Scientist: The target is a transposase from Lactobacillaceae: MKYDDKLIEEIKKRFTKKKNTLYWVRIAYQRYSKQLNVFFEYAKIGTATHSEQIGRYVESEKERMPELAKRVKTETNVSVELDDFE

The starting nanobody, numbered sequentially along its chain, is: QVQLVETGGGLVQPGGSLRLSCTASGFTLGYHTMNWVRQAPGKGLEWLSGILGFGDDAYYADSVKGRFTISRDNAKNTLYLQMNSLQPDDTAVYFCAKLRHGGSASAPLSALGIWGQGTQVTVSS

All structures here, and all verdicts on whether binding rises, falls or holds, are computed rather than measured.

Would G102K strengthen how the binder grips the target?

Colleague: Yes, it is predicted to strengthen binding. In CDR3, G102 only grazes target T49, whereas lysine lies against target W24 and forms a salt bridge with target E81. Its long chain and charged tip seem suited to an aromatic ring beside an acid. Binder Y59 also gains contact with target I45. This design becomes the reference.

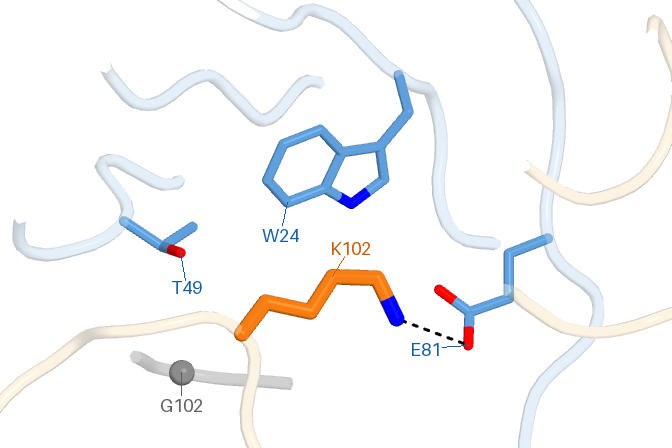
G102K with target W24, T49 and E81, showing the old side chain in gray, the new in orange and target residues in blue. Each close-up shows one of several predicted models, with close polar atoms joined by dashes; the text goes by what most predictions agree on, which may be fewer bonds.

Scientist: L52V+K102Y would impair recognition of the target. True?

Colleague: True, predicted recognition is severely impaired. In CDR2, valine touches target S79 just as leucine does. Y102, however, finds no lasting partner, giving up target W24 and E81, and binder R100 ends up near target R26, a like charge. The lost salt bridge is a plausible cause, but neither mutation is tested alone.

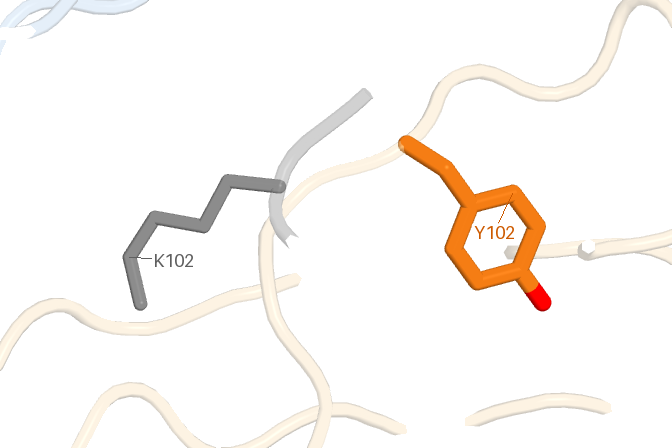
K102Y, with the old binder laid onto the new pose and no target residue close enough to draw.

Scientist: Could Y31Q cost the binder some of its grip?

Colleague: Yes, the modelled grip loosens sharply. Y31 in CDR1 nestles against target P66, L82, F85 and E86, and its backbone hydrogen-bonds to that of L82. With glutamine, the binder has no reliable placement. A flexible amide probably cannot replace a broad ring on this largely nonpolar patch.

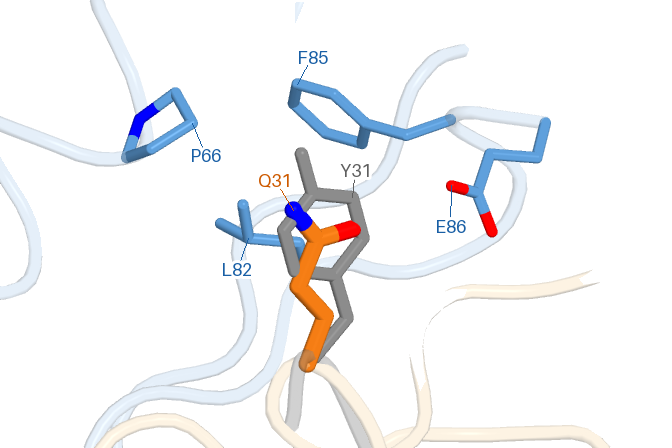
Y31Q laid onto the earlier pose, with target P66, L82, F85 and E86.

Scientist: Would G55D strengthen binding?

Colleague: No, predicted binding is far weaker. G55 in CDR2 just brushes target K73 and S79. Aspartate might seem a partner for that lysine, yet no convincing complex emerges. The loop may need glycine's small size or its unusual backbone angles.

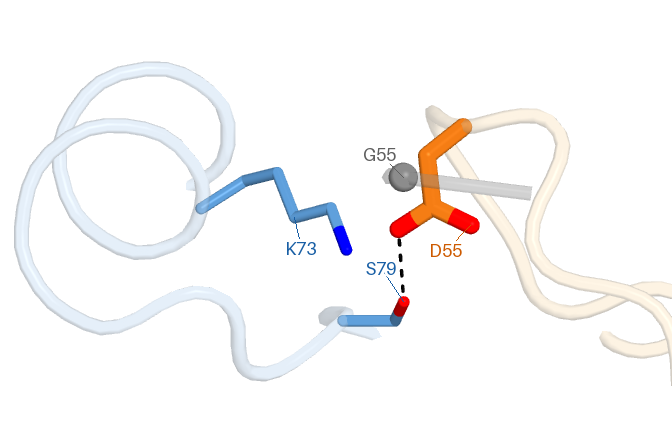
G55D with target K73 and S79.

Scientist: I suspect D57P would impair recognition. Is that so?

Colleague: Yes, recognition is expected to suffer badly. D57 in CDR2 makes a salt bridge with target K73 and a hydrogen bond with target S79. Proline's side chain can make neither and also constrains the backbone, either of which could explain why the binder's position becomes uncertain.

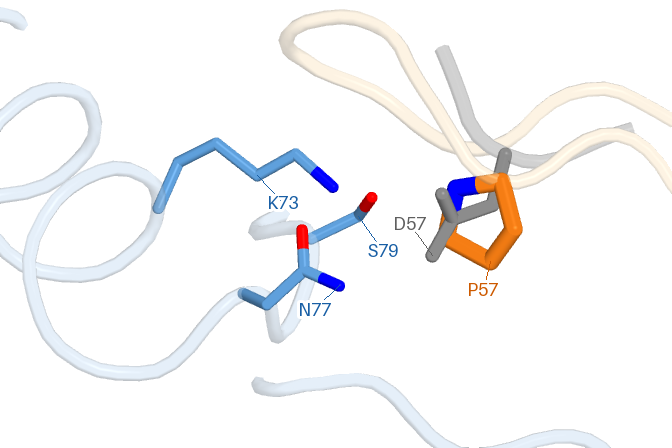
D57P with target K73, N77 and S79.

Scientist: Could G55L loosen the grip?

Colleague: Yes, the computed grip is much looser. Glycine's light touch on target K73 and S79 gives way to a complex that cannot be modelled with confidence. Since both an acidic and a hydrophobic replacement fail, space or loop geometry is a likelier problem than charge.

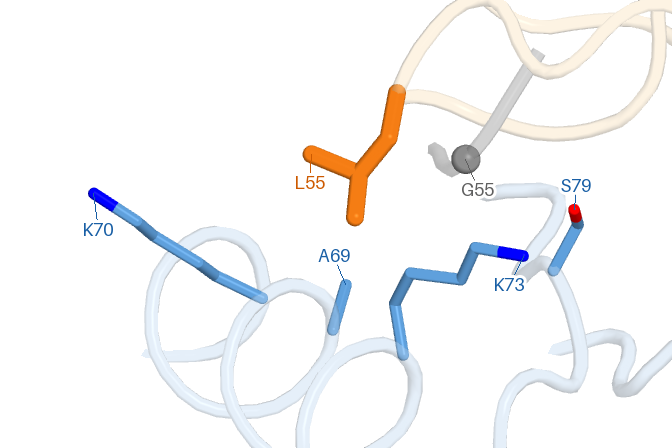
G55L with target A69, K70, K73 and S79.

Scientist: Would Y59K give a firmer hold?

Colleague: No, it greatly weakens the predicted hold. Y59 in CDR2 rests on target L22 and I45, and with lysine the binder finds no clear pose. Those nonpolar side chains presumably suit an aromatic face better than a charge.

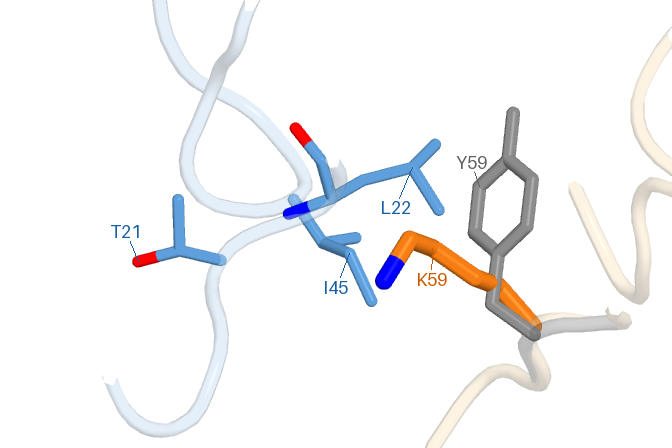
Y59K laid onto the earlier pose, with target T21, L22 and I45.

Scientist: F54H+Y59L would impair recognition. True?

Colleague: True, and the predicted loss is large. F54 in CDR2 sits among target P66, A69, K70, V80 and L82, while binder Y59 covers target L22 and I45. Histidine is more polar and leucine is shorter, so both patches may be served less well. No trustworthy pose remains, and the blame cannot be divided.

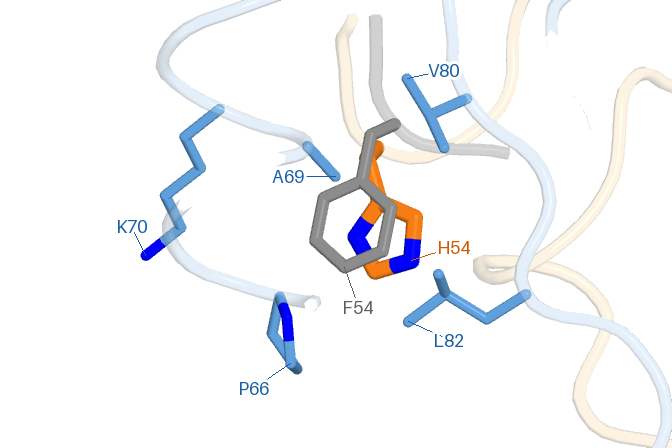
F54H with target P66, A69, K70, V80 and L82.

Scientist: Could L52V+F54S cost the binder some grip?

Colleague: Yes, a great deal, by the predictions. Binder L52 leans on target S79 and binder F54 fills the patch around target V80, but the mutant has no settled placement. Both designs that replace F54 fare badly, which suggests its ring matters, though each carries another mutation. The reference still has only G102K.

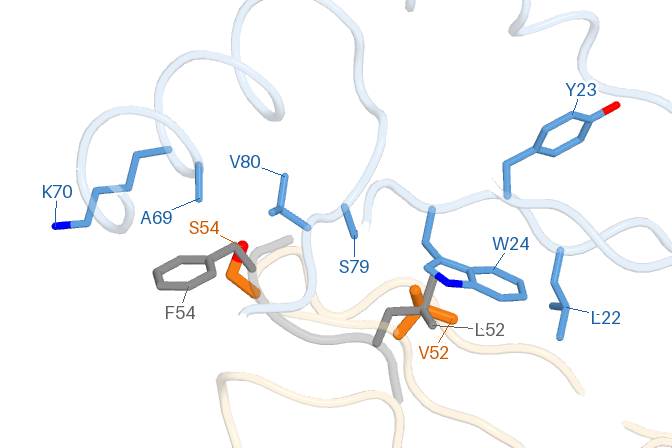
L52V+F54S with target L22, Y23, W24, A69, K70, S79 and V80.

Scientist: Would A105P+S106A strengthen the grip?

Colleague: Yes, modelled binding strengthens. Neither CDR3 position has a stable contact beforehand. Now both lie against target W24, and A106 also meets target A43 and makes a backbone-to-backbone hydrogen bond with target G46. Binder K102 trades target W24 and E81 for a backbone hydrogen bond to target D83, while the backbones of binder T33 and G103 bond to target E81 and R26, respectively. The pair may favor a better-fitting loop shape, and both mutations join the reference.

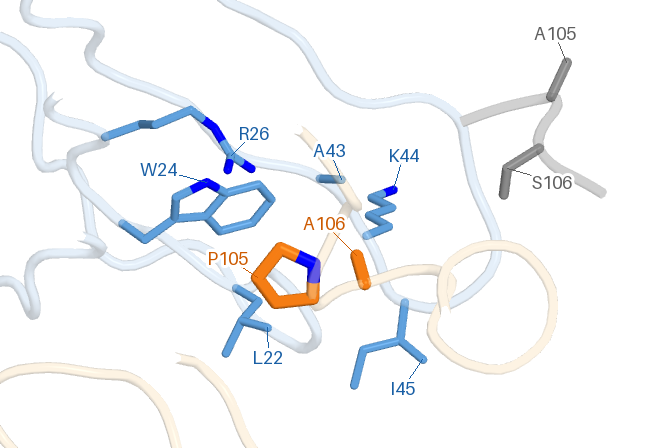
A105P+S106A, with the old binder laid onto the new pose, beside target L22, W24, R26, A43, K44 and I45.

Scientist: Suppose I say H101R+A106R would impair recognition. True?

Colleague: True, computed recognition falls steeply. In the reference, binder H101 hydrogen-bonds to target D83 and lies against D83 and D84. Arginine holds neither acid, despite its positive charge. Binder R106 touches target I45 in place of W24, A43 and G46. The long side chains probably do not fit this closely seated loop.

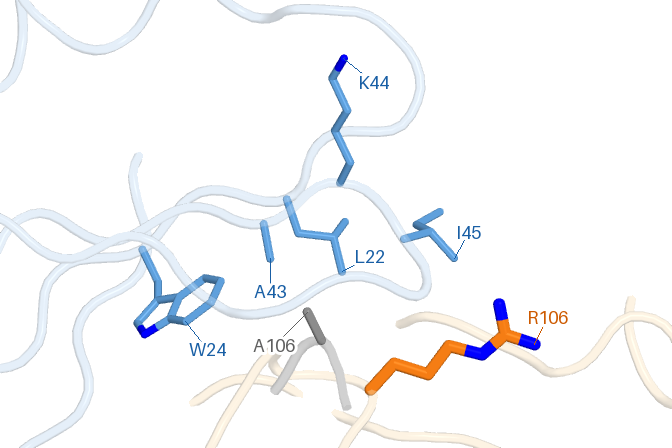
A106R with target L22, W24, A43, K44 and I45.

Scientist: Could L29F+K102G weaken the hold?

Colleague: Yes, the predicted hold weakens, though less drastically. Binder position 29 has no steady contact either way, and G102 keeps the backbone bond to target D83. Binder W47 gains target I45, while binder Y31 loses target E86. These contacts do not clearly explain the decline.

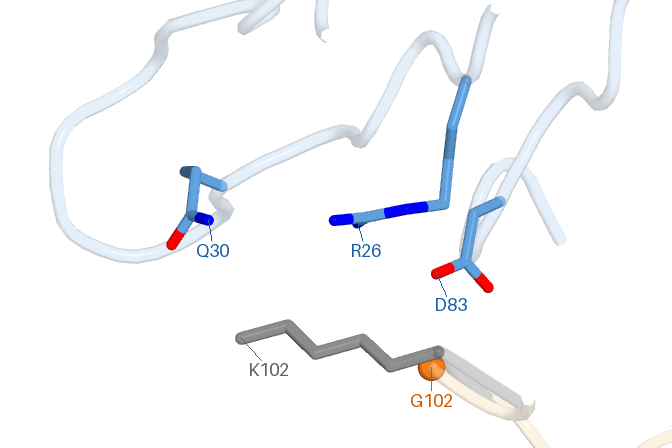
K102G with target R26, Q30 and D83.

Scientist: Would H101S strengthen binding?

Colleague: Yes, binding is expected to strengthen. Serine exchanges histidine's contacts with target D83 and D84 for a hydrogen bond to D84. In CDR2, the backbone bonds to target S79 and V80 pass from F54 to G53, and binder Y31 loses contact with target F85. A small polar residue may let the binder settle more comfortably, though the contacts show no obvious net gain. H101S joins the reference.

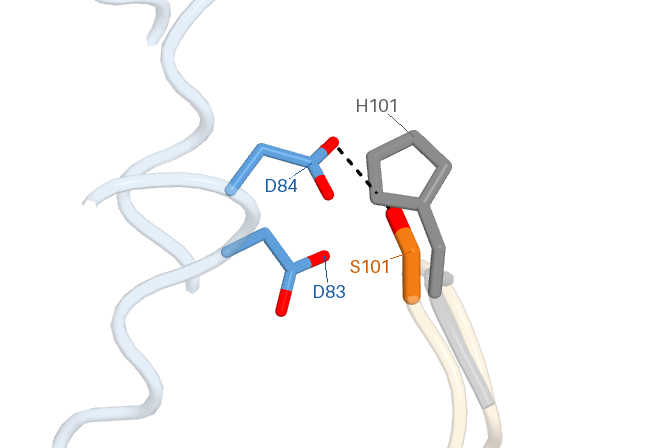
H101S with target D83 and D84.

Scientist: T33Y would impair recognition. True?

Colleague: True, modelled recognition is much poorer. T33 in CDR1 hydrogen-bonds to target E81 through both backbone and side chain, whereas tyrosine hardly meets it. Binder G53 and G103 also lose their bonds to target S79 and R26. Binder Y31 regains target F85 and binder S101 bonds to target D83, but these apparently cannot offset a ring too bulky for the site.

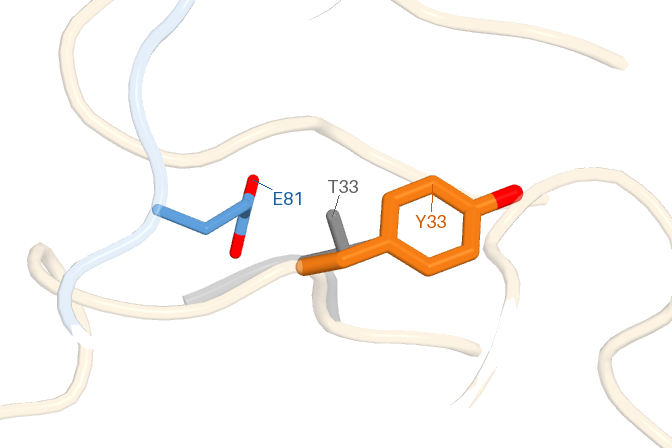
T33Y with target E81.

Scientist: Could T33R+G53K cost the binder some of its grip?

Colleague: Yes, the predicted grip loosens greatly. In the reference, binder T33 holds target E81, and the backbone of binder G53 bonds to target S79 and V80. The mutant yields no dependable pose. Such a close backbone approach probably leaves little room for long charged side chains, even beside an acid.

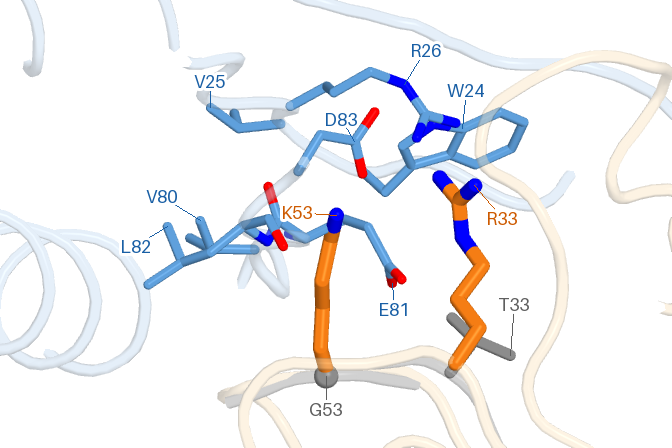
T33R+G53K laid onto the earlier pose, with target W24, V25, R26, V80, E81, L82 and D83.

Scientist: Would G103A+P105D tighten the grip?

Colleague: No, the computed grip is far weaker, and the pose shifts. Binder G103's backbone bond to target R26 gives way to a glancing contact with target I45, and D105 loses proline's contact with target W24. Binder K102 returns to target W24 and E81, but CDR3's hydrogen bonds to target D83, D84 and T49 disappear. The pair seems to unseat the loop.

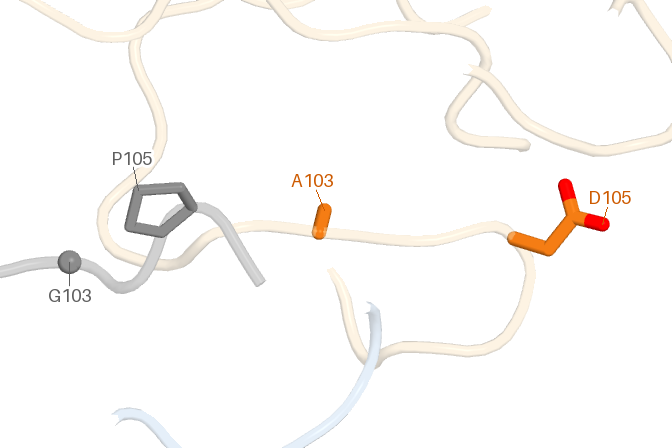
G103A+P105D, with the old binder laid onto the new pose and no target residue close enough to draw.

Scientist: Y31N+S101Q would impair recognition. Is that true?

Colleague: It is, with a large predicted loss. In the reference, binder Y31 lies against target P66, L82 and E86, and binder S101 bonds to target D84. The mutant cannot be placed with any certainty. Given Y31Q, losing the ring could be enough, so the effect of S101Q remains unknown.

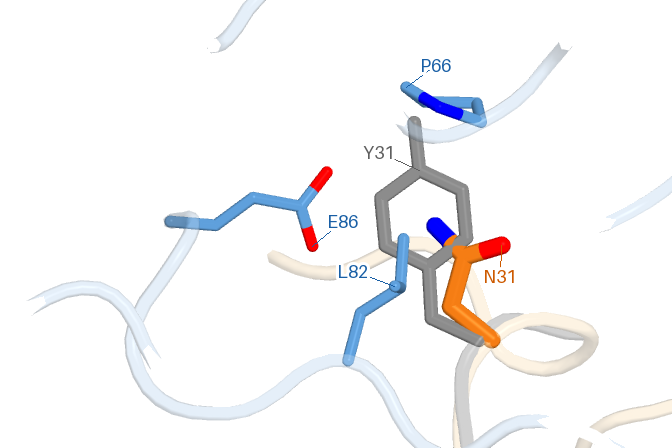
Y31N laid onto the earlier pose, with target P66, L82 and E86.

Scientist: Which design comes out best overall?

Colleague: The one carrying H101S+G102K+A105P+S106A, which has a confidently modelled interface and is predicted to bind far better than the start: QVQLVETGGGLVQPGGSLRLSCTASGFTLGYHTMNWVRQAPGKGLEWLSGILGFGDDAYYADSVKGRFTISRDNAKNTLYLQMNSLQPDDTAVYFCAKLRSKGSPAAPLSALGIWGQGTQVTVSS

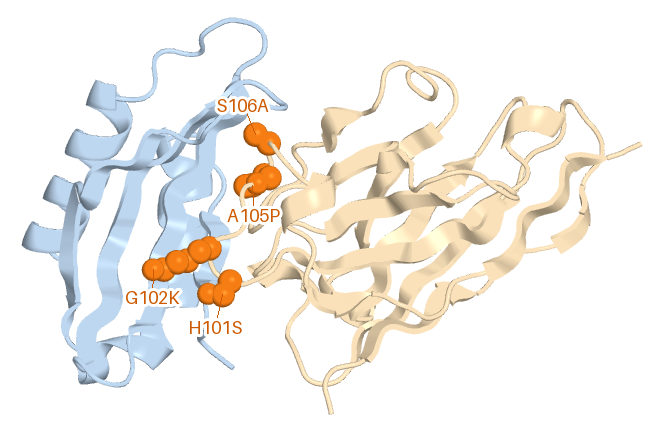
The whole final complex, with the target pale blue, the binder pale orange and side chains that differ from the start as orange spheres.

Scientist: So what does this target want from a binder?

Colleague: The predictions favor aromatic rings on its nonpolar patches: binder Y31 against target P66 and L82, binder Y59 against target L22 and I45, and probably binder F54 among target P66, A69, K70, V80 and L82. They also favor close hydrogen bonding along target S79 to D84, using the binder's backbone and small residues such as T33, G53 and S101, with an acid at binder position 57 facing target K73.

In CDR3, they prefer lysine at 102, even when only its backbone bonds to the target, and a compact stretch in which G103 bonds to target R26 while P105 and A106 cover target W24 and A43. They disfavor swapping the rings for polar side chains, replacing binder G55, putting proline at 57 or adding bulk at 33. Designs that add a charge near an opposite one on the target mostly fare badly, which suggests that a side chain must fit before its charge can help.